User: My target is FliN, a flagellar motor switch protein from Spongiibacter. The site combines exposed strand edges, hydrophobic side chains and a short helix.

Target: MSGDMSLDMIMDVNVNVSVEVGRTKMSIRDLRQLNQGAIIELDRAAGTPLDVLVNGTLVARGEIVVVKDKFGIMLTEVANQSDRIAHGDEE

Starting minibinder: PSEEVEVLPIALKNELGELLAIIAEDKRGRKAYTFVFIPKDAKDDEEIELPFYPVIMSEEEIKRELRKAYEELERELRQ

Co-folded model of the target and the binder:
């Protein structure tokens, strides 16, 4: 036995954090016909806080800030339990 | 609200499909972007939902980072 099992149990947890301004639905036909100057409508009103998602799940809302040449997220709201309904439970 | 759309074609094609970049700008000058992959066998009436993200770096910076990533991958494959 190599004797290094504890090192093998140390794992990095990767999460995907995304920030969205809004969403739209488009058909493939519409996508292929897009030209400069086309108009799309997003499902969020201008000026609303951005959605912050972790692995596709909404967890918070906030605004983009810049810290030392890197972007950051200033959270202004934490998603409530109904917004996180994909997991359904919180204990 | 209506958004003007600037289509920035990123010609990343393979046997599975095509990657397209869309940059949208609102009347206040705020920009958002998405990348969409269109499979080769996609049907014209199929709808997809596109999330738009805030633009926090210039287009030139985005292209430079993408080029760096592709060059890194290509270098590793040639080893």
């Amino acid at each position: 036995m190599s004797g290094d099992m504890s090192l093998d149990m140390i794992m990095d947890v990767n999460v995907n954090v995304s920030v969205e301004v809004g969403r739209t639905k488009m058909s493939i036909r519409d996508l292929r016909q897009l030209n400069q100057g086309a108009i799309i409508e997003l499902d969020r009103a201008a000026g609303t806080p951005l959605d912050v998602l972790v692995n596709g799940t909404l967890v918070a809302r906030g605004e983009i800030v810049v810290v030392k040449d890197k972007f950051g997220i200033m959270l202004t709201e934490v998603a409530n339990q109904s917004d996180r309904i994909a997991h359904g439970d919180e204990e | 609200p209506s958004e003007e759309v600037e289509v920035l074609p990123i010609a990343l094609k393979n046997e599975l499909g095509e990657l397209l970049a869309i940059i949208a700008e609102d009347k206040r000058g705020r920009k958002a972007y998405t990348f969409v992959f269109i499979p080769k066998d996609a049907k014209d009436d199929e709808e997809i939902e596109l999330p738009f993200y805030p633009v926090i770096m210039s287009e030139e910076e985005i292209k430079r980072e993408l080029r760096k990533a592709y060059e890194e991958l290509e270098r590793e494959l040639r080893q």

Expert: In the model, the binder's first and fourth strands pair with those edges. All structures and outcomes here are predictions, with no binding measurements behind them.

User: The first step is D44E+E46L+E49A+L50F. Binder D44 and E49 form salt bridges with target R32 and R23, E46 bonds to target I28's backbone, and L50 rests on target T24 and M26. Does this variant lose affinity?

Expert: Yes, predicted affinity is lost. No reliable pose emerges, though weakened charge pairing may contribute. The starting design remains the current lead.

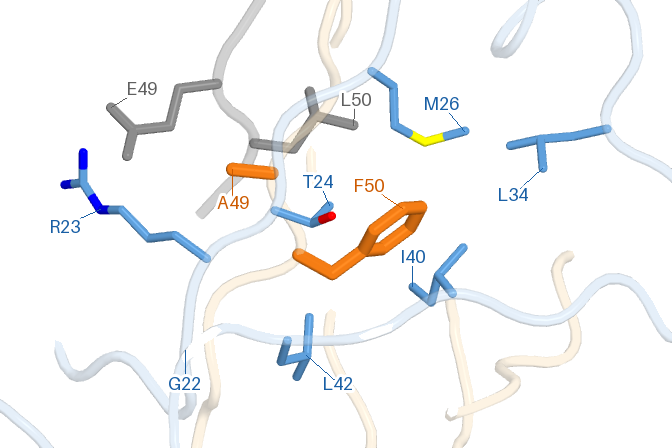
L50F and E49A overlaid on the earlier pose near target R23, T24 and M26, with old side chains gray, new ones orange and target residues blue. Dashes in these pictures mark polar contacts in a single prediction; only those that persist from model to model count as bonds in the text.

User: Binder I38 contacts target I28 and R32, F52 meets I40 and L42, Y53 meets E20, and I56 meets I64 and F71. Estimate whether I38V+F52L+Y53S+I56G improves, impairs or maintains binding.

Expert: It likely impairs binding and is dropped. Placement becomes uncertain, perhaps because shrinking four side chains removes too much packing.

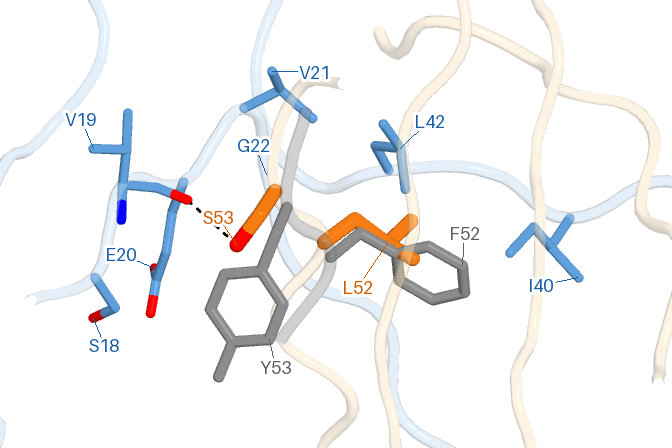
F52L and Y53S near target E20, I40 and L42.

User: Binder E4 grazes target A38, A42 touches I28, and I48 touches I28 and L31. Is E4S+A42F+I48T deleterious?

Expert: No, it is predicted to be neutral and is not kept. Binder F42 still meets target I28. T48 loses its packing but keeps the backbone bond to target M26, which may matter more.

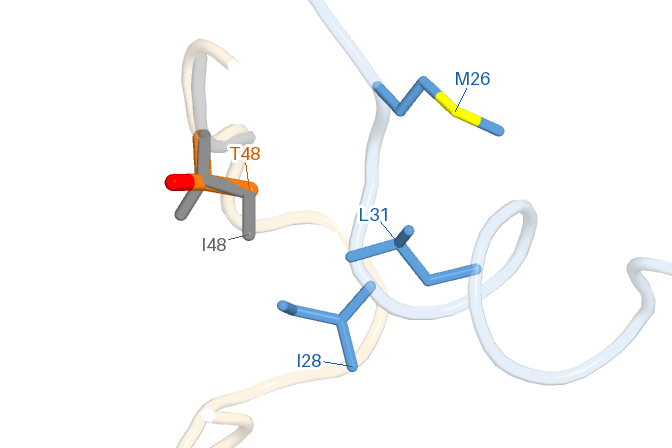
I48T beside target M26, I28 and L31.

User: Binder E4 skims target A38, V5 pairs with G37 and A38 and touches I40, and L8 and E18 lack steady contacts. How does E4L+V5L+L8G+E18L look?

Expert: Promising: predicted binding improves, making this the current lead. The first strand shifts, so L5 pairs with target I40 and touches L42, while L4 lies against target I39 and E41. Binder S2 and E3 gain hydrogen bonds to target E41 and L42, respectively. This longer pairing plausibly helps, though no substitution is isolated.

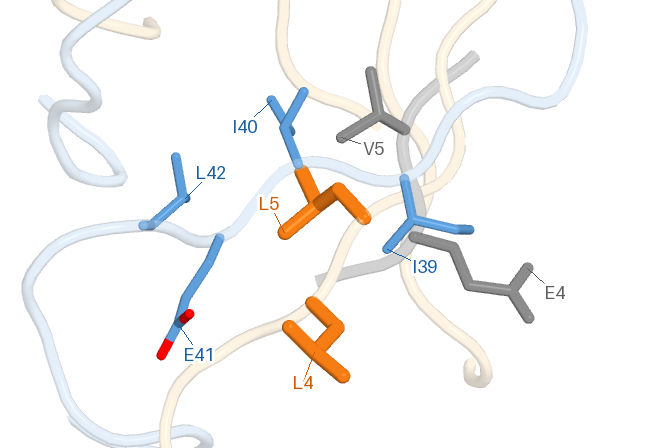
V5L and E4L along target I39 to L42, with the old binder overlaid on the new pose.

User: Binder S2 bonds to target E41, I38 touches I28 and L31, and Y53 touches E20; binder R28 has no steady partner. Would S2H+R28I+I38Y+Y53R lose grip?

Expert: No, its modelled grip stays about the same, and the current lead stands. Y38 reaches target R32, possibly offsetting hydrogen bonds lost at binder positions 2 and 3.

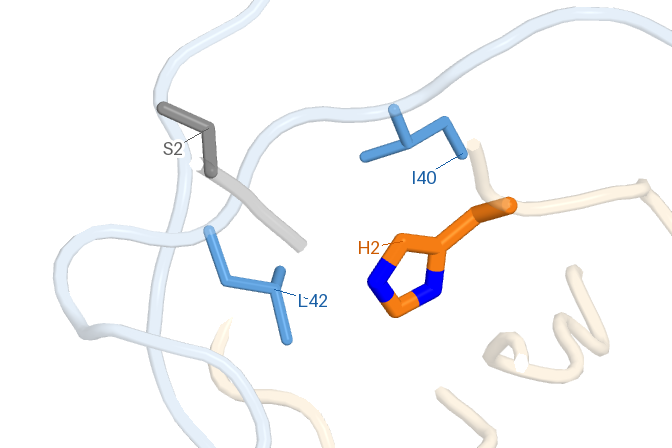
S2H near target I40 and L42, with the old binder overlaid on the new pose.

User: Binder E47 touches target S27, and P54 nestles among target V19, V21, L50 and I64. Does E47S+P54R compromise recognition?

Expert: Yes, predicted recognition suffers badly, so it is discarded. No dependable pose remains; a long, charged arginine probably fits poorly in proline's hydrophobic niche.

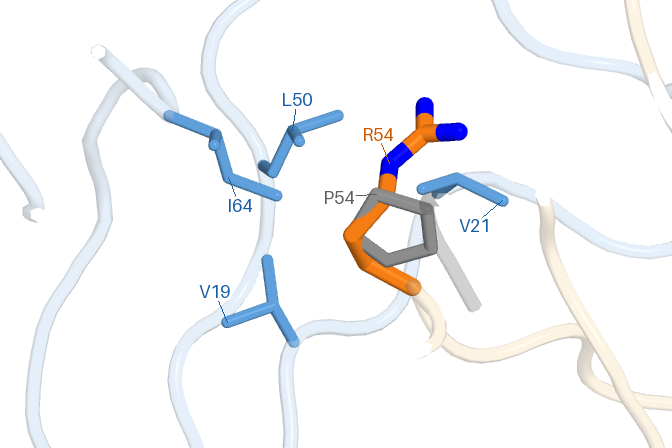
P54R among target V19, V21, L50 and I64.

User: Binder L5 contacts target I40 and L42, D44 and E46 bond to the start of the target helix, and I56 meets target F71. Does L5M+D44V+E46W+I56R lose affinity?

Expert: Yes, the computed loss is large, and the current lead stays. The pose is unresolved. Valine cannot keep the salt bridge to target R32, and arginine may suit the F71 patch poorly.

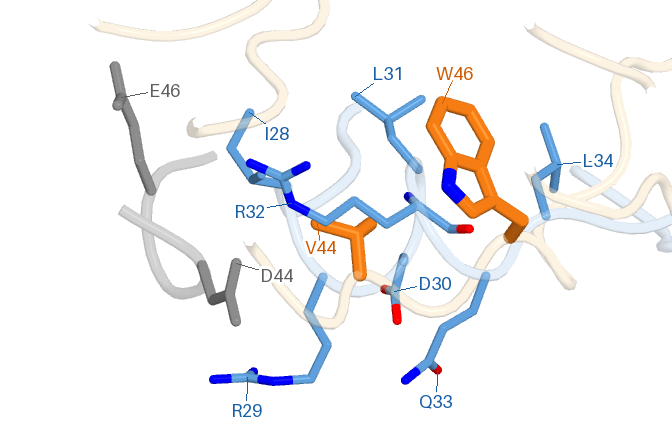
D44V and E46W overlaid on the earlier pose near target I28, R29 and R32.

User: Binder A24 brushes target I40, E47 touches S27, and F52 lies against T24, I40 and L42. What is your estimate for A24I+E47F+F52Q?

Expert: It likely impairs binding severely and is set aside. No convincing complex forms, possibly because polar glutamine replaces a ring covering hydrophobic residues.

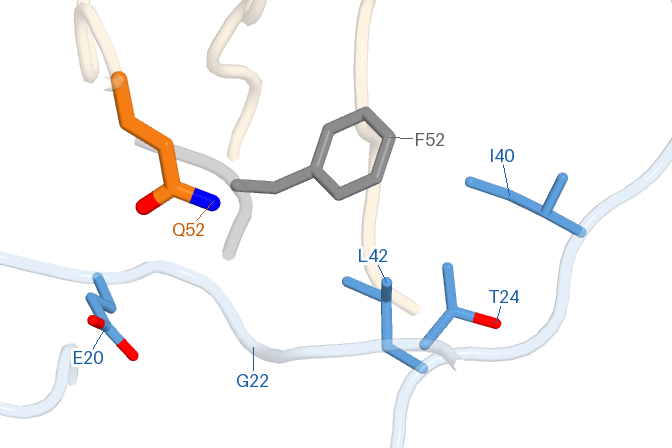
F52Q overlaid on the earlier pose near target T24, I40 and L42.

User: Binder L16 has no lasting contact, while P51 touches target E20 and R23. Is L16F+P51T deleterious?

Expert: No, it is predicted to be advantageous and becomes the current lead. T51 keeps the same partners and F16 gains none, so contacts don't explain it. Threonine may suit a strand better than proline.

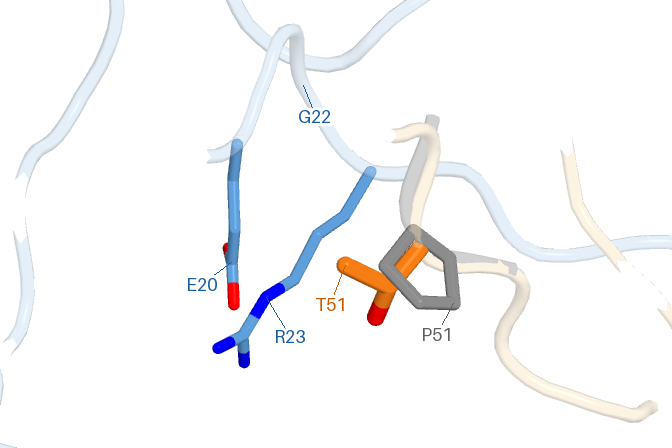
P51T beside target E20, G22 and R23.

User: Binder E3 bonds to the target backbone at L42, R44 and G47. D45 grazes target R29, E47 touches M26, and L50 covers T24 and M26. How does E3D+D45F+E47R+L50K look?

Expert: Poor: predicted binding deteriorates sharply, and it is dropped. With no trustworthy pose, reasons are tentative: shorter aspartate may miss target G47, and lysine brings charge to a largely nonpolar contact.

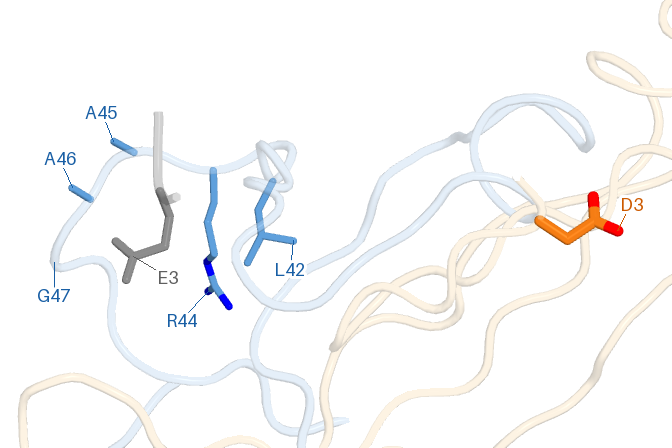
E3D overlaid on the earlier pose near target L42, R44 and G47.

User: Binder E49 forms a salt bridge with target R23, and F52 covers target I40 and L42. Would E49A+F52L lose grip?

Expert: No, the expected grip is about the same, and the current lead stays. The bridge disappears, while L52 keeps its backbone bonds and its contact with target L42. Neither bridge nor ring seems essential here.

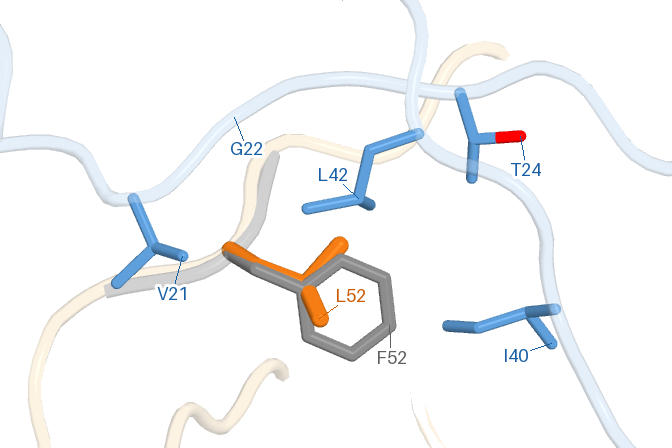
F52L near target V21, G22, I40 and L42.

User: Binder P1 bonds to target A46's backbone, A42 touches target I28, and V55 has no steady partner. Does P1S+A42S+V55L compromise recognition?

Expert: No, predicted recognition improves, and all three carry forward. Both serines keep the old contacts, and binder L20 replaces V36 against target L31. The contacts offer no clear explanation.

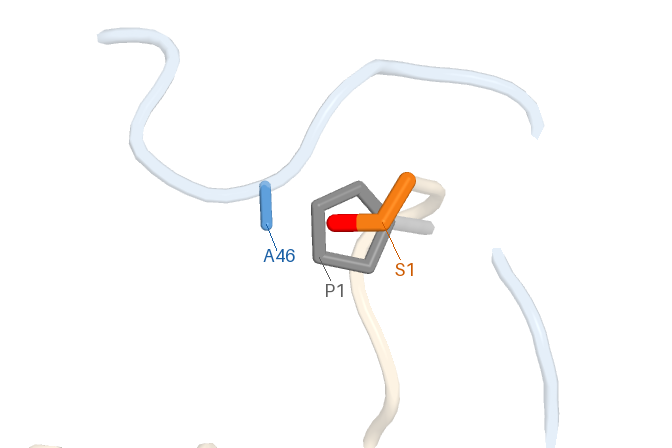
P1S beside target A46.

User: Binder E3 holds the target loop from L42 to G47, and I56 leans on target F71. Does E3K+I56G lose affinity?

Expert: Yes, predicted affinity falls steeply, so neither is kept. K3 and G56 only graze the target, and binder S1 loses its bond to target A46. Lysine may be unwelcome near target R44, while glycine removes packing; either could be responsible.

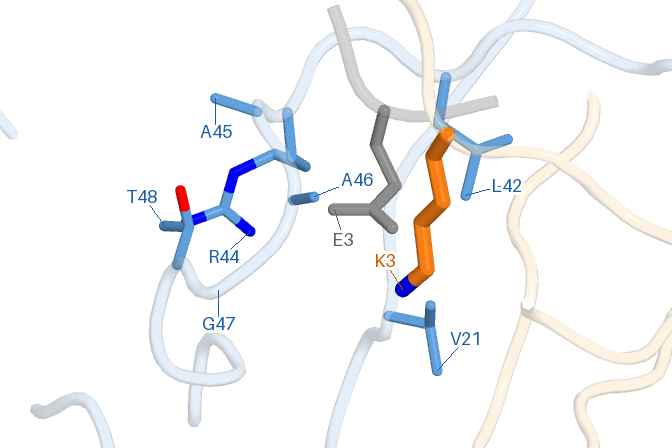
E3K near target L42, R44, A46 and G47.

User: Binder L20 touches target L31, I48 touches I28 and L31, and binder M57 and A69 lack steady contacts. What is your estimate for L20M+I48L+M57K+A69R?

Expert: It likely improves binding and becomes the current lead. L48 keeps the same partners, M20 only brushes target L31, and E47 gains target S27. Leucine may fit better, or the new charges may suit the binder's surface, but the contacts don't settle it.

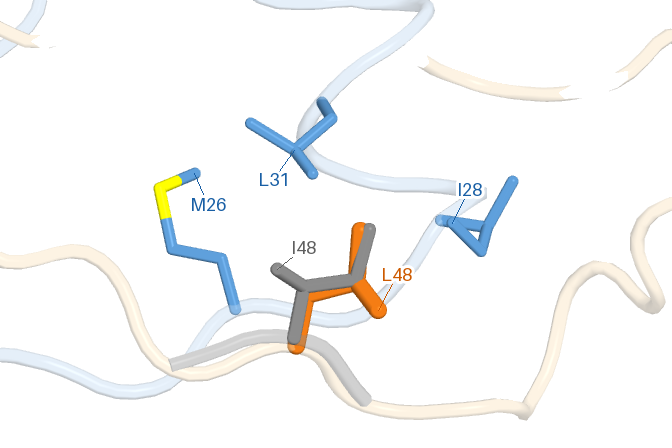
I48L against target M26, I28 and L31.

User: Binder R30 and D44 form salt bridges with target E63 and R32, E46 bonds to I28, and E47 touches M26 and S27. Is R30W+D44E+E46F+E47Y deleterious?

Expert: Yes, it is predicted to be deleterious and is not adopted. E44, F46 and Y47 preserve the old contacts, but W30 loses the bridge to target E63, a plausible cause. Binder P54 also slips off target L50.

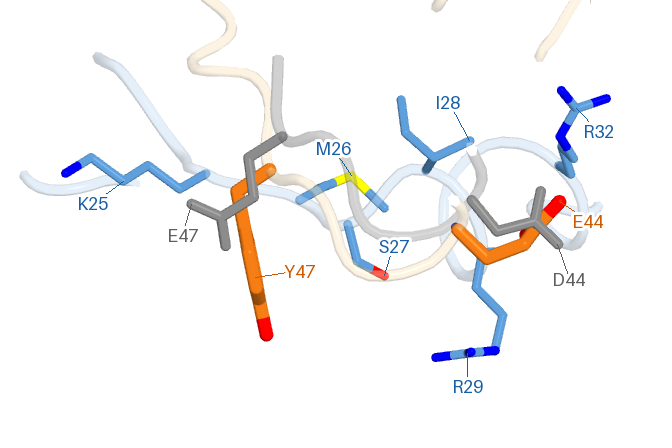
D44E and E47Y near target K25, M26, R29 and R32.

User: Binder D44 pairs with target R32, E47 touches M26 and S27, L50 covers T24 and M26, and Y53 meets E20. How does D44K+E47F+L50R+Y53L look?

Expert: Poor: modelled binding deteriorates greatly, and the current lead stands. The binder finds no reliable position. K44 may repel target R29 and R32, and R50 may disrupt nonpolar packing.

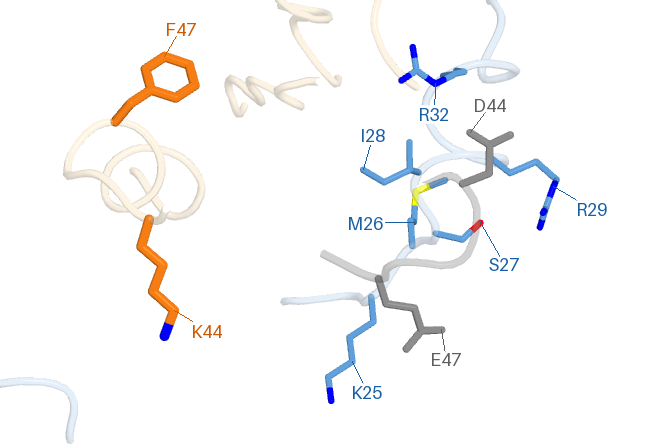
D44K and E47F overlaid on the earlier pose near target M26, S27, R29 and R32.

User: Which design is best overall?

Expert: The one combining E4L+V5L+L8G+E18L, L16F+P51T, P1S+A42S+V55L and L20M+I48L+M57K+A69R. It is predicted to bind far better than the start, with a confidently modelled interface.

Final design: SSELLEVGPIALKNEFGLLMAIIAEDKRGRKAYTFVFIPKDSKDDEELELTFYPLIKSEEEIKRELRKRYEELERELRQ

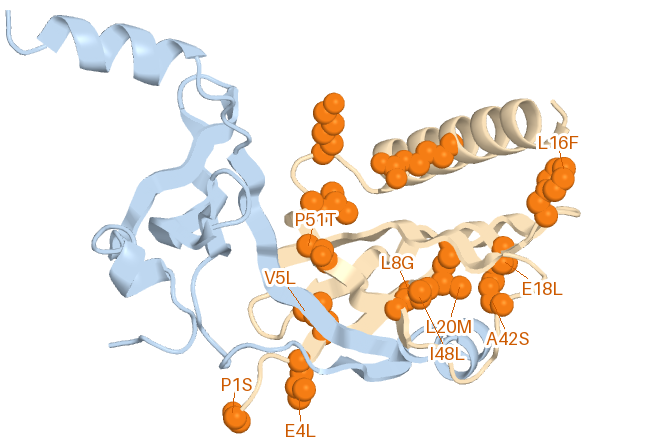
The final complex, with the target pale blue, the binder pale orange and side chains that differ from the start as orange spheres.

User: What does this target want from a binder?

Expert: The predictions favor backbone pairing along two edges: the binder's N-terminal stretch along target G37 to A46, and binder positions 48, 50 and 52 along target V21 to M26.

They also favor nonpolar side chains there: binder L4 and L5 against target I39 and L42, L48 against I28 and L31, L50 against M26, and phenylalanine or leucine at 52 against L42. Compact P54 suits the niche by target V19 and V21, and I56 covers target F71.

Among charged binder residues, they favor E3 bonding to target G47, an acid at 44 facing target R32, and R30 facing target E63. The E49 salt bridge appears dispensable.

They argue against positive charge at binder positions 3, 44, 50 and 54, glutamine at 52, and glycine or arginine at 56. Each warning is an inference, because those substitutions always come with others.